# Side-chain replacements in a minibinder against a ribonuclease P protein

The target is the protein component of ribonuclease P, the tRNA-processing enzyme, from Bacteroidia. Its binding site combines a largely hydrophobic strand and loop with a helical surface rich in basic residues. All structures and binding outcomes described here are computed, not measured.

Target sequence: MIQIRHTFPPEERLKGVREISGLFTAGQSFLVYPVKVVWMLTDSHQTVPVRAAFSVSKKNFKKAVHRNLLKRRMKEAYRLQKHQLVMAAGEKKMICMFVYIAKEELPYPVIEKSLITATSRLGRNLKQATLK

Starting 94-residue minibinder: SEEEEEKSLLEILEEVIKYAQEKYGVTEEEAKKAYKKLEELGYNLSDMSKKEFKKLSDKQKAVIESVMYDVVEVLPLKEEKQIDVSKKLHRLLQ

Computed backbone of the complex, before any changes:
């Protein structure tokens, strides 16, 4: 039985440089403005269904304080929605990255709505996806 | 406006595709592929107005929005143009 919590523990974090690079090379992507999502199924030995990372374009936001704020907003919204992905995964494993791609700093409610829509879309993709 | 709020979600999607055609030169053939994607997804966007859509829960809206974003992304545009079109859809649904 899956216990749904609104935390974001270390085992749910995608950290590896090579895995992130592989995600951008071989992953699928979609846009739900102001966020871009990159994702792929994985056969890794991860103990959780989904590992996620968050990124803000340095091209659009030069100052780290702004990038960190936007990352925190995306992480907060994700924590509240990730149970949908866990339920959709079944036995599948996924890695994904949420990338903030707008040129302006948007308020939390806008980012939250985008994350709700993005996780719904990921859930649909995850249900239909198979390892190749 | 009241007239904007009475537009169907299909009319909003058509407005976004027309925007892509006028601004970025998306052809009628390319637009037809996007509408074919909508048919494949099986959602009826003509029966719901923007006003009705806005009354839905965030999760119900997310399902419908994800379909509309899927359709728009069929358009053969480079990423920066896809972001602009995605932004147009976002603004029209507010």
């Amino acid at each position: 039985m899956i216990q749904i919590r609104h935390t974001f523990p270390p085992e749910e974090r995608l950290k590896g440089v090579r895995e992130i690079s592989g995600l951008f090379t071989a992953g699928q992507s979609f846009l739900v403005y102001p966020v871009k999502v990159v994702w792929m199924l994985t056969d890794s030995h991860q103990t959780v269904p989904v590992r996620a990372a968050f990124s803000v374009s340095k091209k659009n936001f030069k100052k780290a304080v702004h990038r960190n704020l936007l990352k925190r907003r995306m992480k907060e919204a994700y924590r509240l929605q990730k149970h949908q992905l866990v339920m959709a995964a079944g036995e599948k494993k996924m890695i994904c990255m949420f990338v903030y791609i707008a040129k302006e700093e948007l308020p939390y409610p806008v980012i939250e709505k985008s994350l709700i829509t993005a996780t719904s879309r990921l859930g649909r993709n995850l249900k239909q996806a198979t390892l190749k | 406006s009241e007239e904007e709020e009475e537009k169907s979600l299909l009319e909003i999607l058509e407005e976004v595709i027309k925007y892509a055609q006028e601004k970025y030169g998306v052809t009628e053939e390319e637009a037809k592929k996007a509408y074919k994607k909508l048919e494949e997804l099986g959602y009826n966007l003509s029966d719901m107005s923007k006003k009705e859509f806005k009354k839905l829960s965030d999760k119900q809206k997310a399902v419908i929005e994800s379909v509309m974003y899927d359709v728009v992304e069929v358009l053969p545009l480079k990423e920066e143009k896809q972001i602009d079109v995605s932004k147009k859809l976002h603004r029209l649904l507010q």

Initially, the binder's fifth helix lies along target K113, I116, T117, R121 and R124, while its sixth covers target L31, Y33 and I101. Each variant is made from, and compared with, the parent, meaning the best design so far.

## 1. K61L/Y69M

The K61L/Y69M variant is predicted to bind the target far worse. In the parent, binder K61 sits near the like-charged target K113, and binder Y69 rests against target V32 and T117. The variant has no reliable binding geometry, and neither replacement can be blamed individually.

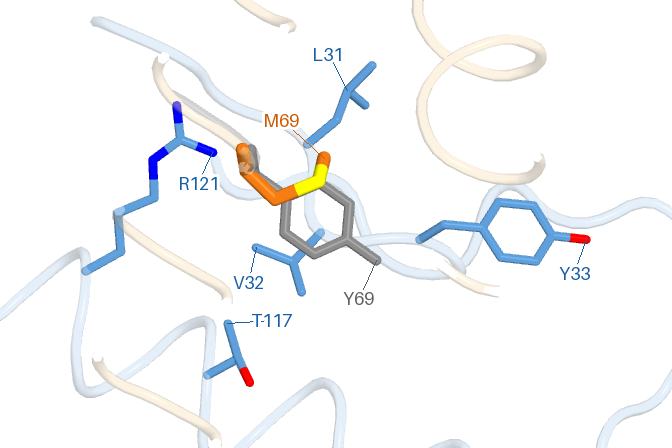
Y69M overlaid on the parent's pose near target V32, Y33 and T117, with the old side chain gray, the new one orange and target residues blue. Dashes in these pictures mark polar contacts in a single prediction; the text counts only contacts that most of the models share.

## 2. D70W/E73V

Predicted binding deteriorates sharply after D70W/E73V. Binder D70 forms salt bridges with target R121 and R124, while binder E73 pairs with R121 and hydrogen-bonds to the target's L31 backbone. The variant cannot be placed with confidence, plausibly because the arginines lose their acidic partners.

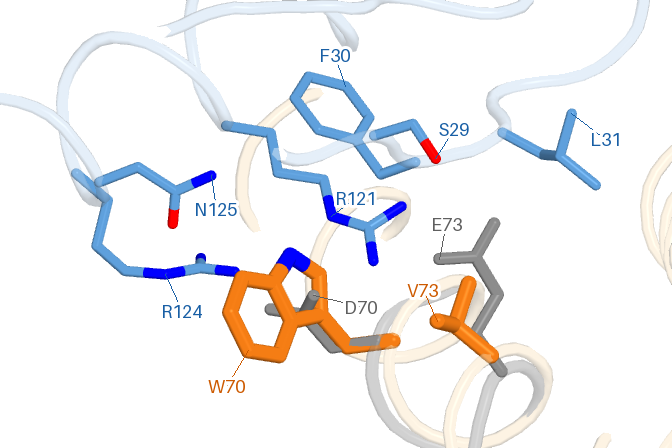
D70W and E73V overlaid on the parent's pose, with target L31, R121 and R124.

## 3. E65W/Y69L

E65W/Y69L is expected to lower affinity greatly. It removes the glutamate that hydrogen-bonds to target T117 and the aromatic ring against target V32, and no dependable complex emerges. Binder Y69 may matter, but as in variant 1 its effect is not isolated.

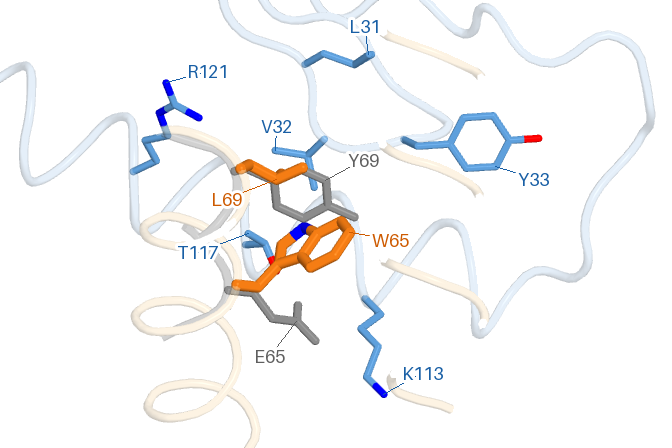
E65W and Y69L beside target V32, K113 and T117.

## 4. S66N/S86A

Versus the parent, S66N/S86A is predicted to be much the stronger binder, and it becomes the new parent. Binder N66 trades serine's hydrogen bond with target R124 for one to the T117 backbone, while staying against R121. Binder A86 still touches target L31 but gives up serine's bond to the Y33 backbone.

Binder Y69 now bonds to that backbone and leaves target T117, and binder E73 stops packing against target L31. The rearranged hydrogen bonds may seat the helices better, although the credit cannot be divided between the replacements.

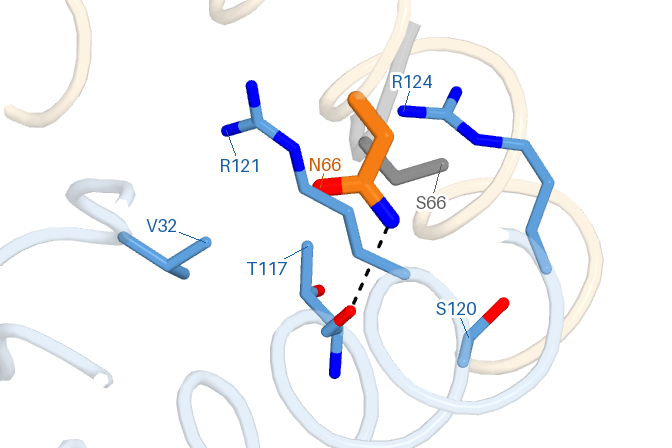
S66N among target T117, S120, R121 and R124.

## 5. D58E

Carrying D58E, the modelled complex appears far less stable than the parent's. Either acid at this fifth-helix position lies against target I116, so the contacts do not explain the loss.

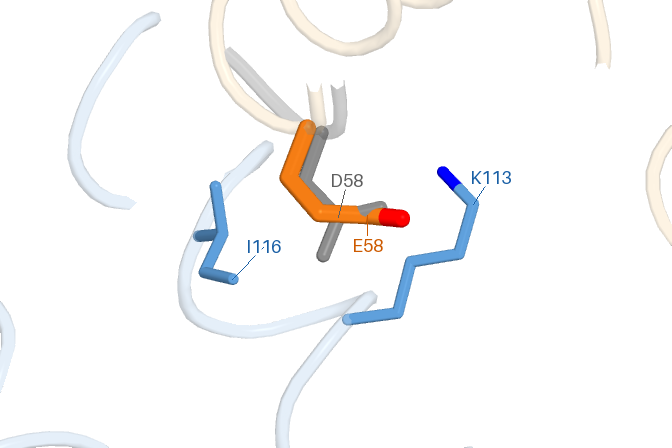
D58E beside target K113 and I116.

## 6. H90L

In short, the prediction for H90L is much worse. The parent's histidine, on the sixth helix, lies against target Y33, whereas the leucine variant finds no convincing placement. A branched side chain may substitute poorly for a flat ring beside this tyrosine.

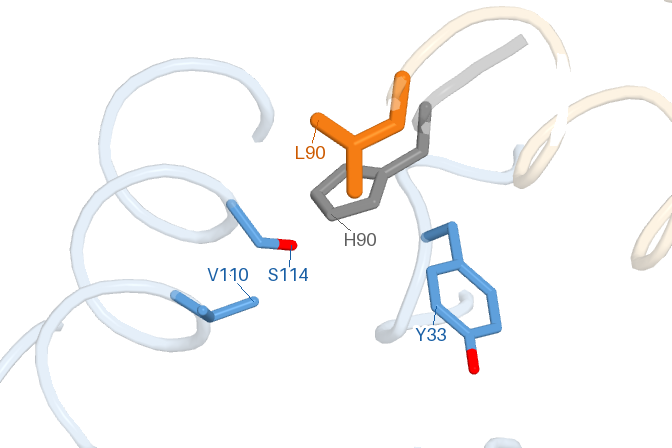
H90L with target Y33, V110 and S114.

## 7. H90F

The H90F variant is predicted to bind better and is carried forward. Phenylalanine keeps the contact with target Y33 and also reaches target V110. Given the leucine result, the gain probably reflects aromatic shape and reach more than hydrophobicity alone.

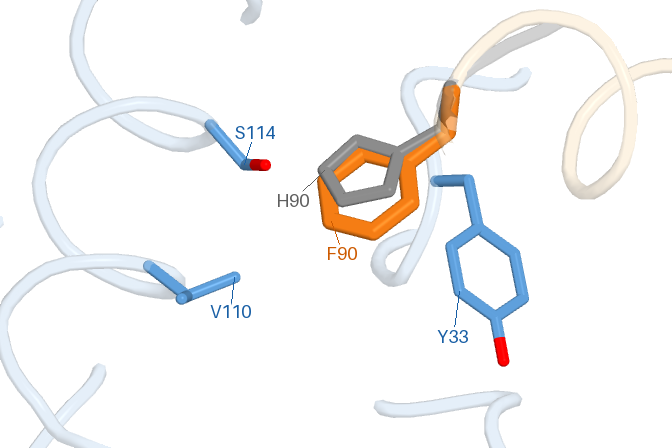
H90F with target Y33, V110 and S114.

## 8. N66D

Computed binding deteriorates markedly after N66D. Binder N66 hydrogen-bonds to the target's T117 backbone and touches R121, but with aspartate the binder's placement is uncertain. Aspartate is similar in size yet cannot donate a hydrogen bond, which suggests that the amide is worth more here than another negative charge.

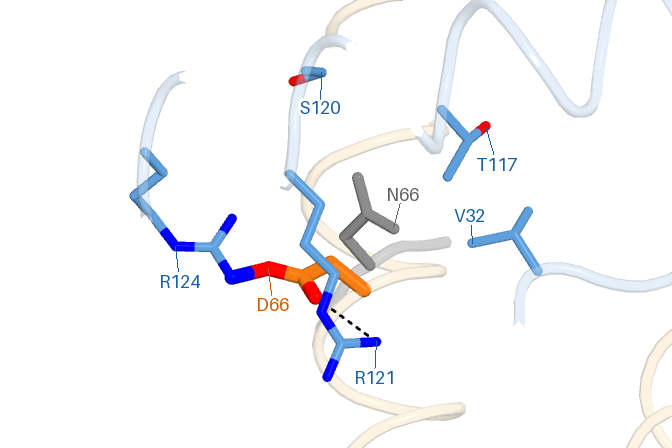
N66D near target T117, R121 and R124.

## 9. K59Y

K59Y is expected to raise affinity, and it joins the parent. On the fifth helix, lysine only grazes target Q81, H83, Q84 and I116. Tyrosine hydrogen-bonds to Q81 and settles against Q84 and I116, so a ring with a polar tip seems to suit this mixed surface.

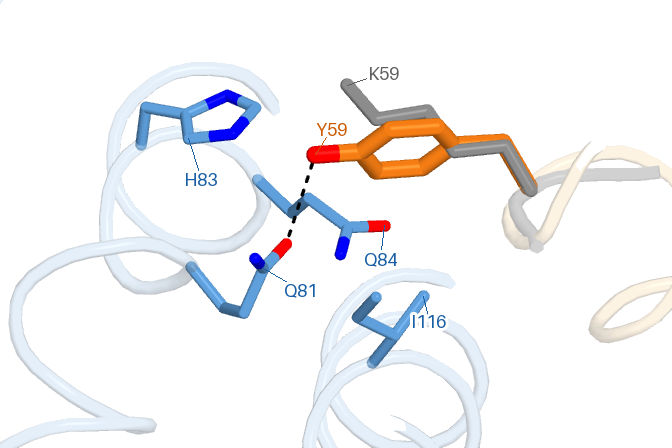
K59Y among target Q81, H83, Q84 and I116.

## 10. I83A

Versus the parent, I83A is predicted to be a far weaker binder. The sixth-helix isoleucine nestles against target L31 and I101, which alanine scarcely reaches, and binder Y59 also loses contact with target Q84. The shorter side chain probably leaves a hydrophobic patch underfilled.

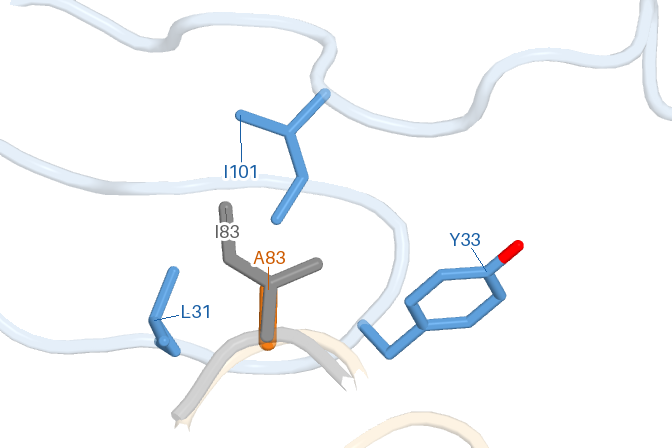
I83A facing target L31, Y33 and I101.

## 11. E73K/K87S

Carrying E73K/K87S, the modelled complex appears much less stable and has no well-defined arrangement. Lysine replaces the acid paired with target R121, and serine replaces a long side chain lying on target Y33. Charge repulsion, lost packing or both could be responsible.

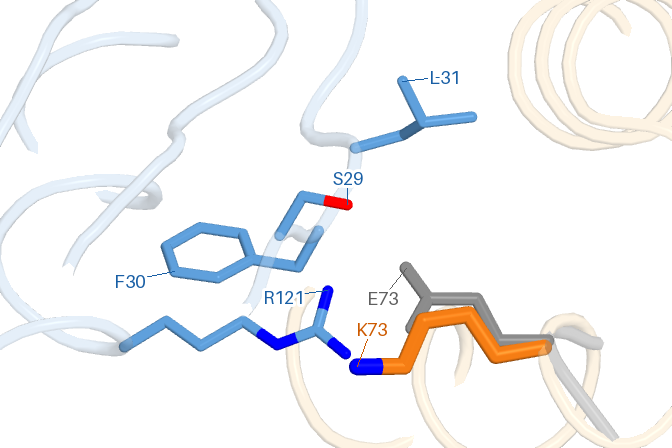
E73K overlaid on the parent's pose, with target F30, L31 and R121.

## 12. E73W

Put briefly, the prediction for E73W is far worse. Tryptophan touches target L31 but forfeits the bond to its backbone and the salt bridge with target R121. Binder Y69 exchanges its hydrogen bond to target Y33 for packing, and binder Y59 leaves target Q84. Added bulk apparently cannot repay the lost polar interactions.

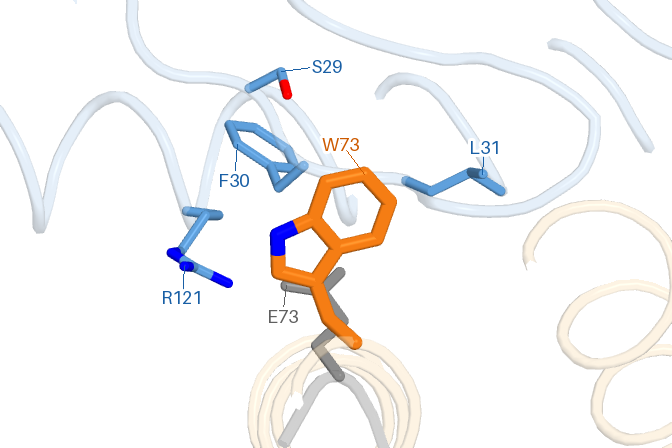
E73W beside target F30, L31 and R121.

## 13. E73D

The E73D variant is predicted to bind about equally well, and the parent keeps E73. The shorter acid retains the salt bridge with target R121 but loses the bond to the L31 backbone. Alongside the other replacements here, this points to charge pairing as the more important role.

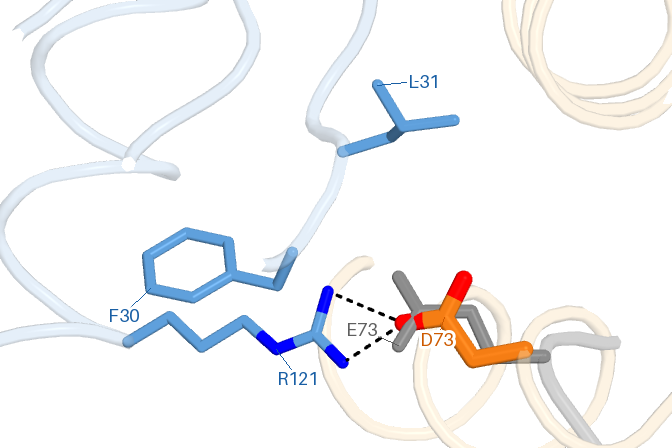
E73D beside target F30, L31 and R121.

## 14. D70W

Predicted binding deteriorates after D70W alone. Tryptophan leans on target R124 in place of the salt bridges to R121 and R124, and binder Y59 loses contact with target Q84. The penalty is milder than for E73W, suggesting that position 70 tolerates a bulky neutral residue somewhat better.

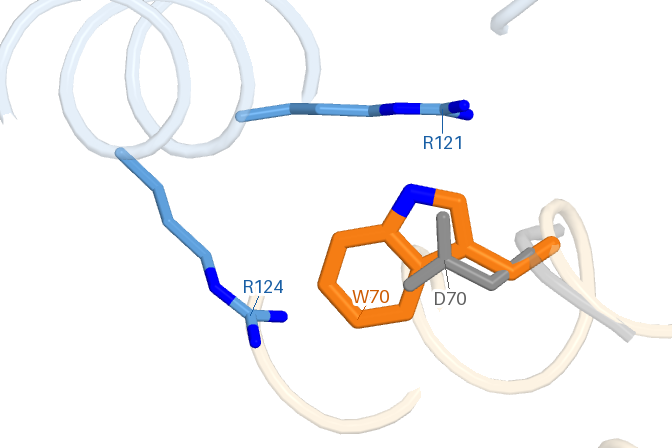
D70W with target R121 and R124.

## 15. A62E/Q82K

A62E/Q82K is expected to lower affinity severely. In the parent, binder A62 sits against target T117, while binder Q82 only brushes target L31. The variant yields no trustworthy complex. Crowding at position 62 is a plausible cause, but the replacements are not tested separately.

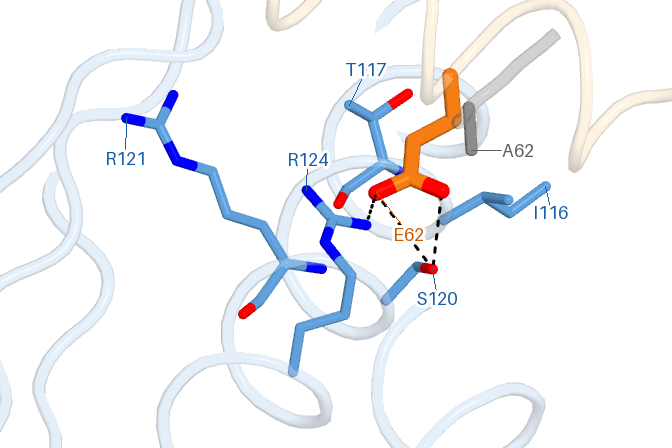
A62E near target I116, T117 and S120.

## 16. A86E

Versus the parent, A86E is predicted to be much the weaker binder. Alanine lies against target L31, whereas glutamate leaves the binding geometry unresolved. A longer, charged side chain probably fits poorly against this nonpolar surface.

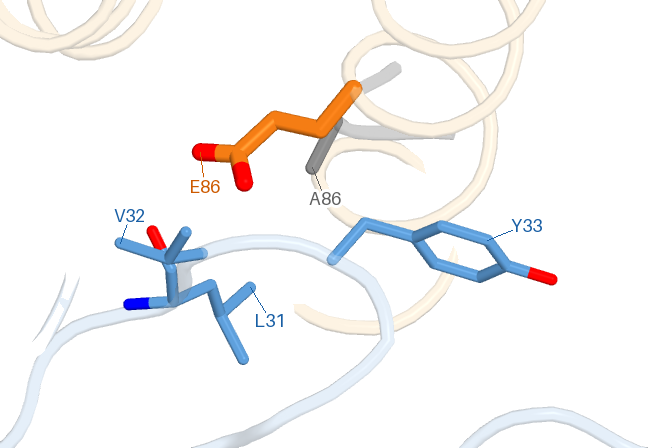
A86E facing target L31, V32 and Y33.

## 17. N66W

Carrying N66W, the modelled complex appears far less stable. Tryptophan lies against target R121 and R124 but lacks the bond to the T117 backbone. Binder E73 loses its salt bridge, binder Y69 its bond to target Y33, and binder Y59 its contact with target Q84. New packing by binder A62, Y69 and E73 does not seem to compensate.

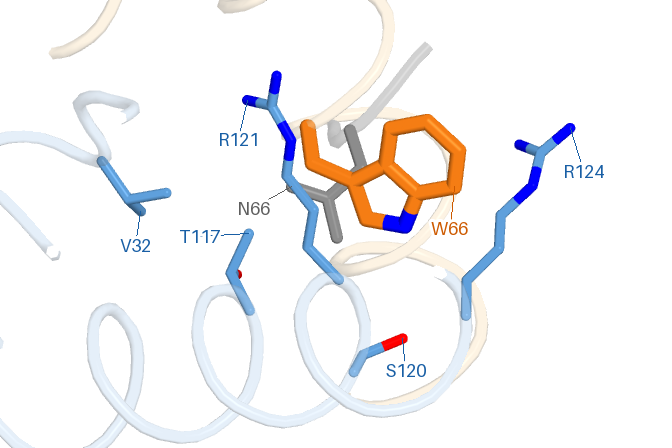
N66W among target T117, R121 and R124.

## 18. I83L

In sum, the prediction for I83L is much worse. Leucine keeps the contact with target I101 but shifts from L31 to Y33. Binder A86 also stops packing against target L31, and binder E73 loses its bond to that backbone, although binder A62 gains target I116. Isoleucine's branching may be what keeps the sixth helix seated on L31.

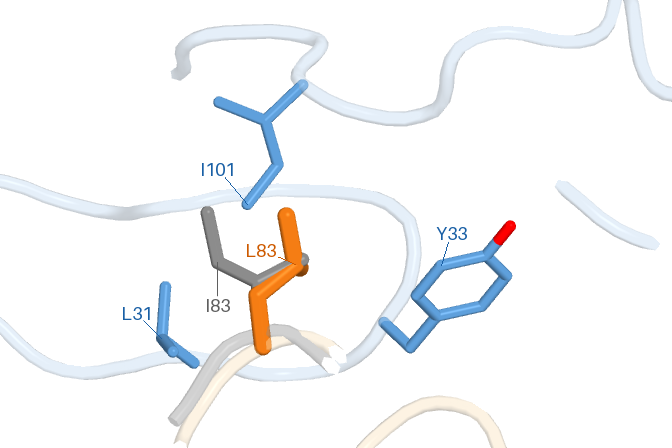
I83L facing target L31, Y33 and I101.

## The final design

The best design carries K59Y/S66N/S86A/H90F. It is predicted to bind far better than the starting design, with a confidently modelled interface.

Final sequence: SEEEEEKSLLEILEEVIKYAQEKYGVTEEEAKKAYKKLEELGYNLSDMSKKEFKKLSDYQKAVIENVMYDVVEVLPLKEEKQIDVAKKLFRLLQ

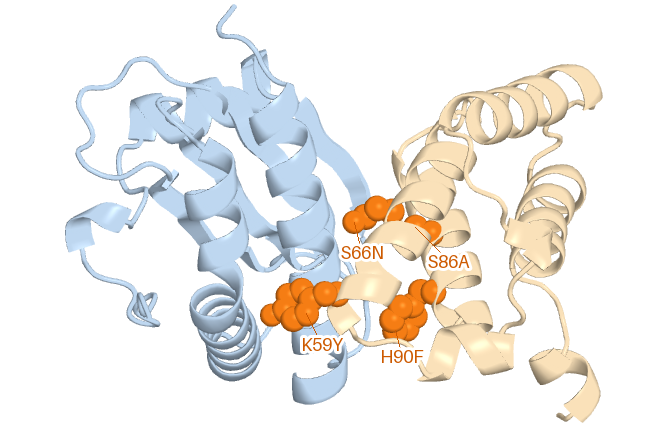
The whole final complex, with the target pale blue, the binder pale orange and side chains that differ from the start as orange spheres.

## What this target wants from a binder

Along the binder's fifth helix, the predictions favor acids facing target R121 and R124: aspartate at 70 and either glutamate or aspartate at 73. They also favor asparagine at 66, bonded to the target's T117 backbone, and tyrosine at 59, reaching target Q81, Q84 and I116. Binder A62, E65 and Y69 seem worth keeping, though they are replaced only in combinations.

Along the sixth helix, the predictions favor closely fitted nonpolar side chains: isoleucine at 83 against target L31 and I101, a small residue at 86, and phenylalanine at 90 against target Y33 and V110.

They disfavor tryptophan in place of the polar residues at binder positions 66, 70 and 73, and new acids at 66 or 86, despite the target's basic surface. Conservative replacements also call for caution, since D58E and I83L each sharply weaken predicted binding.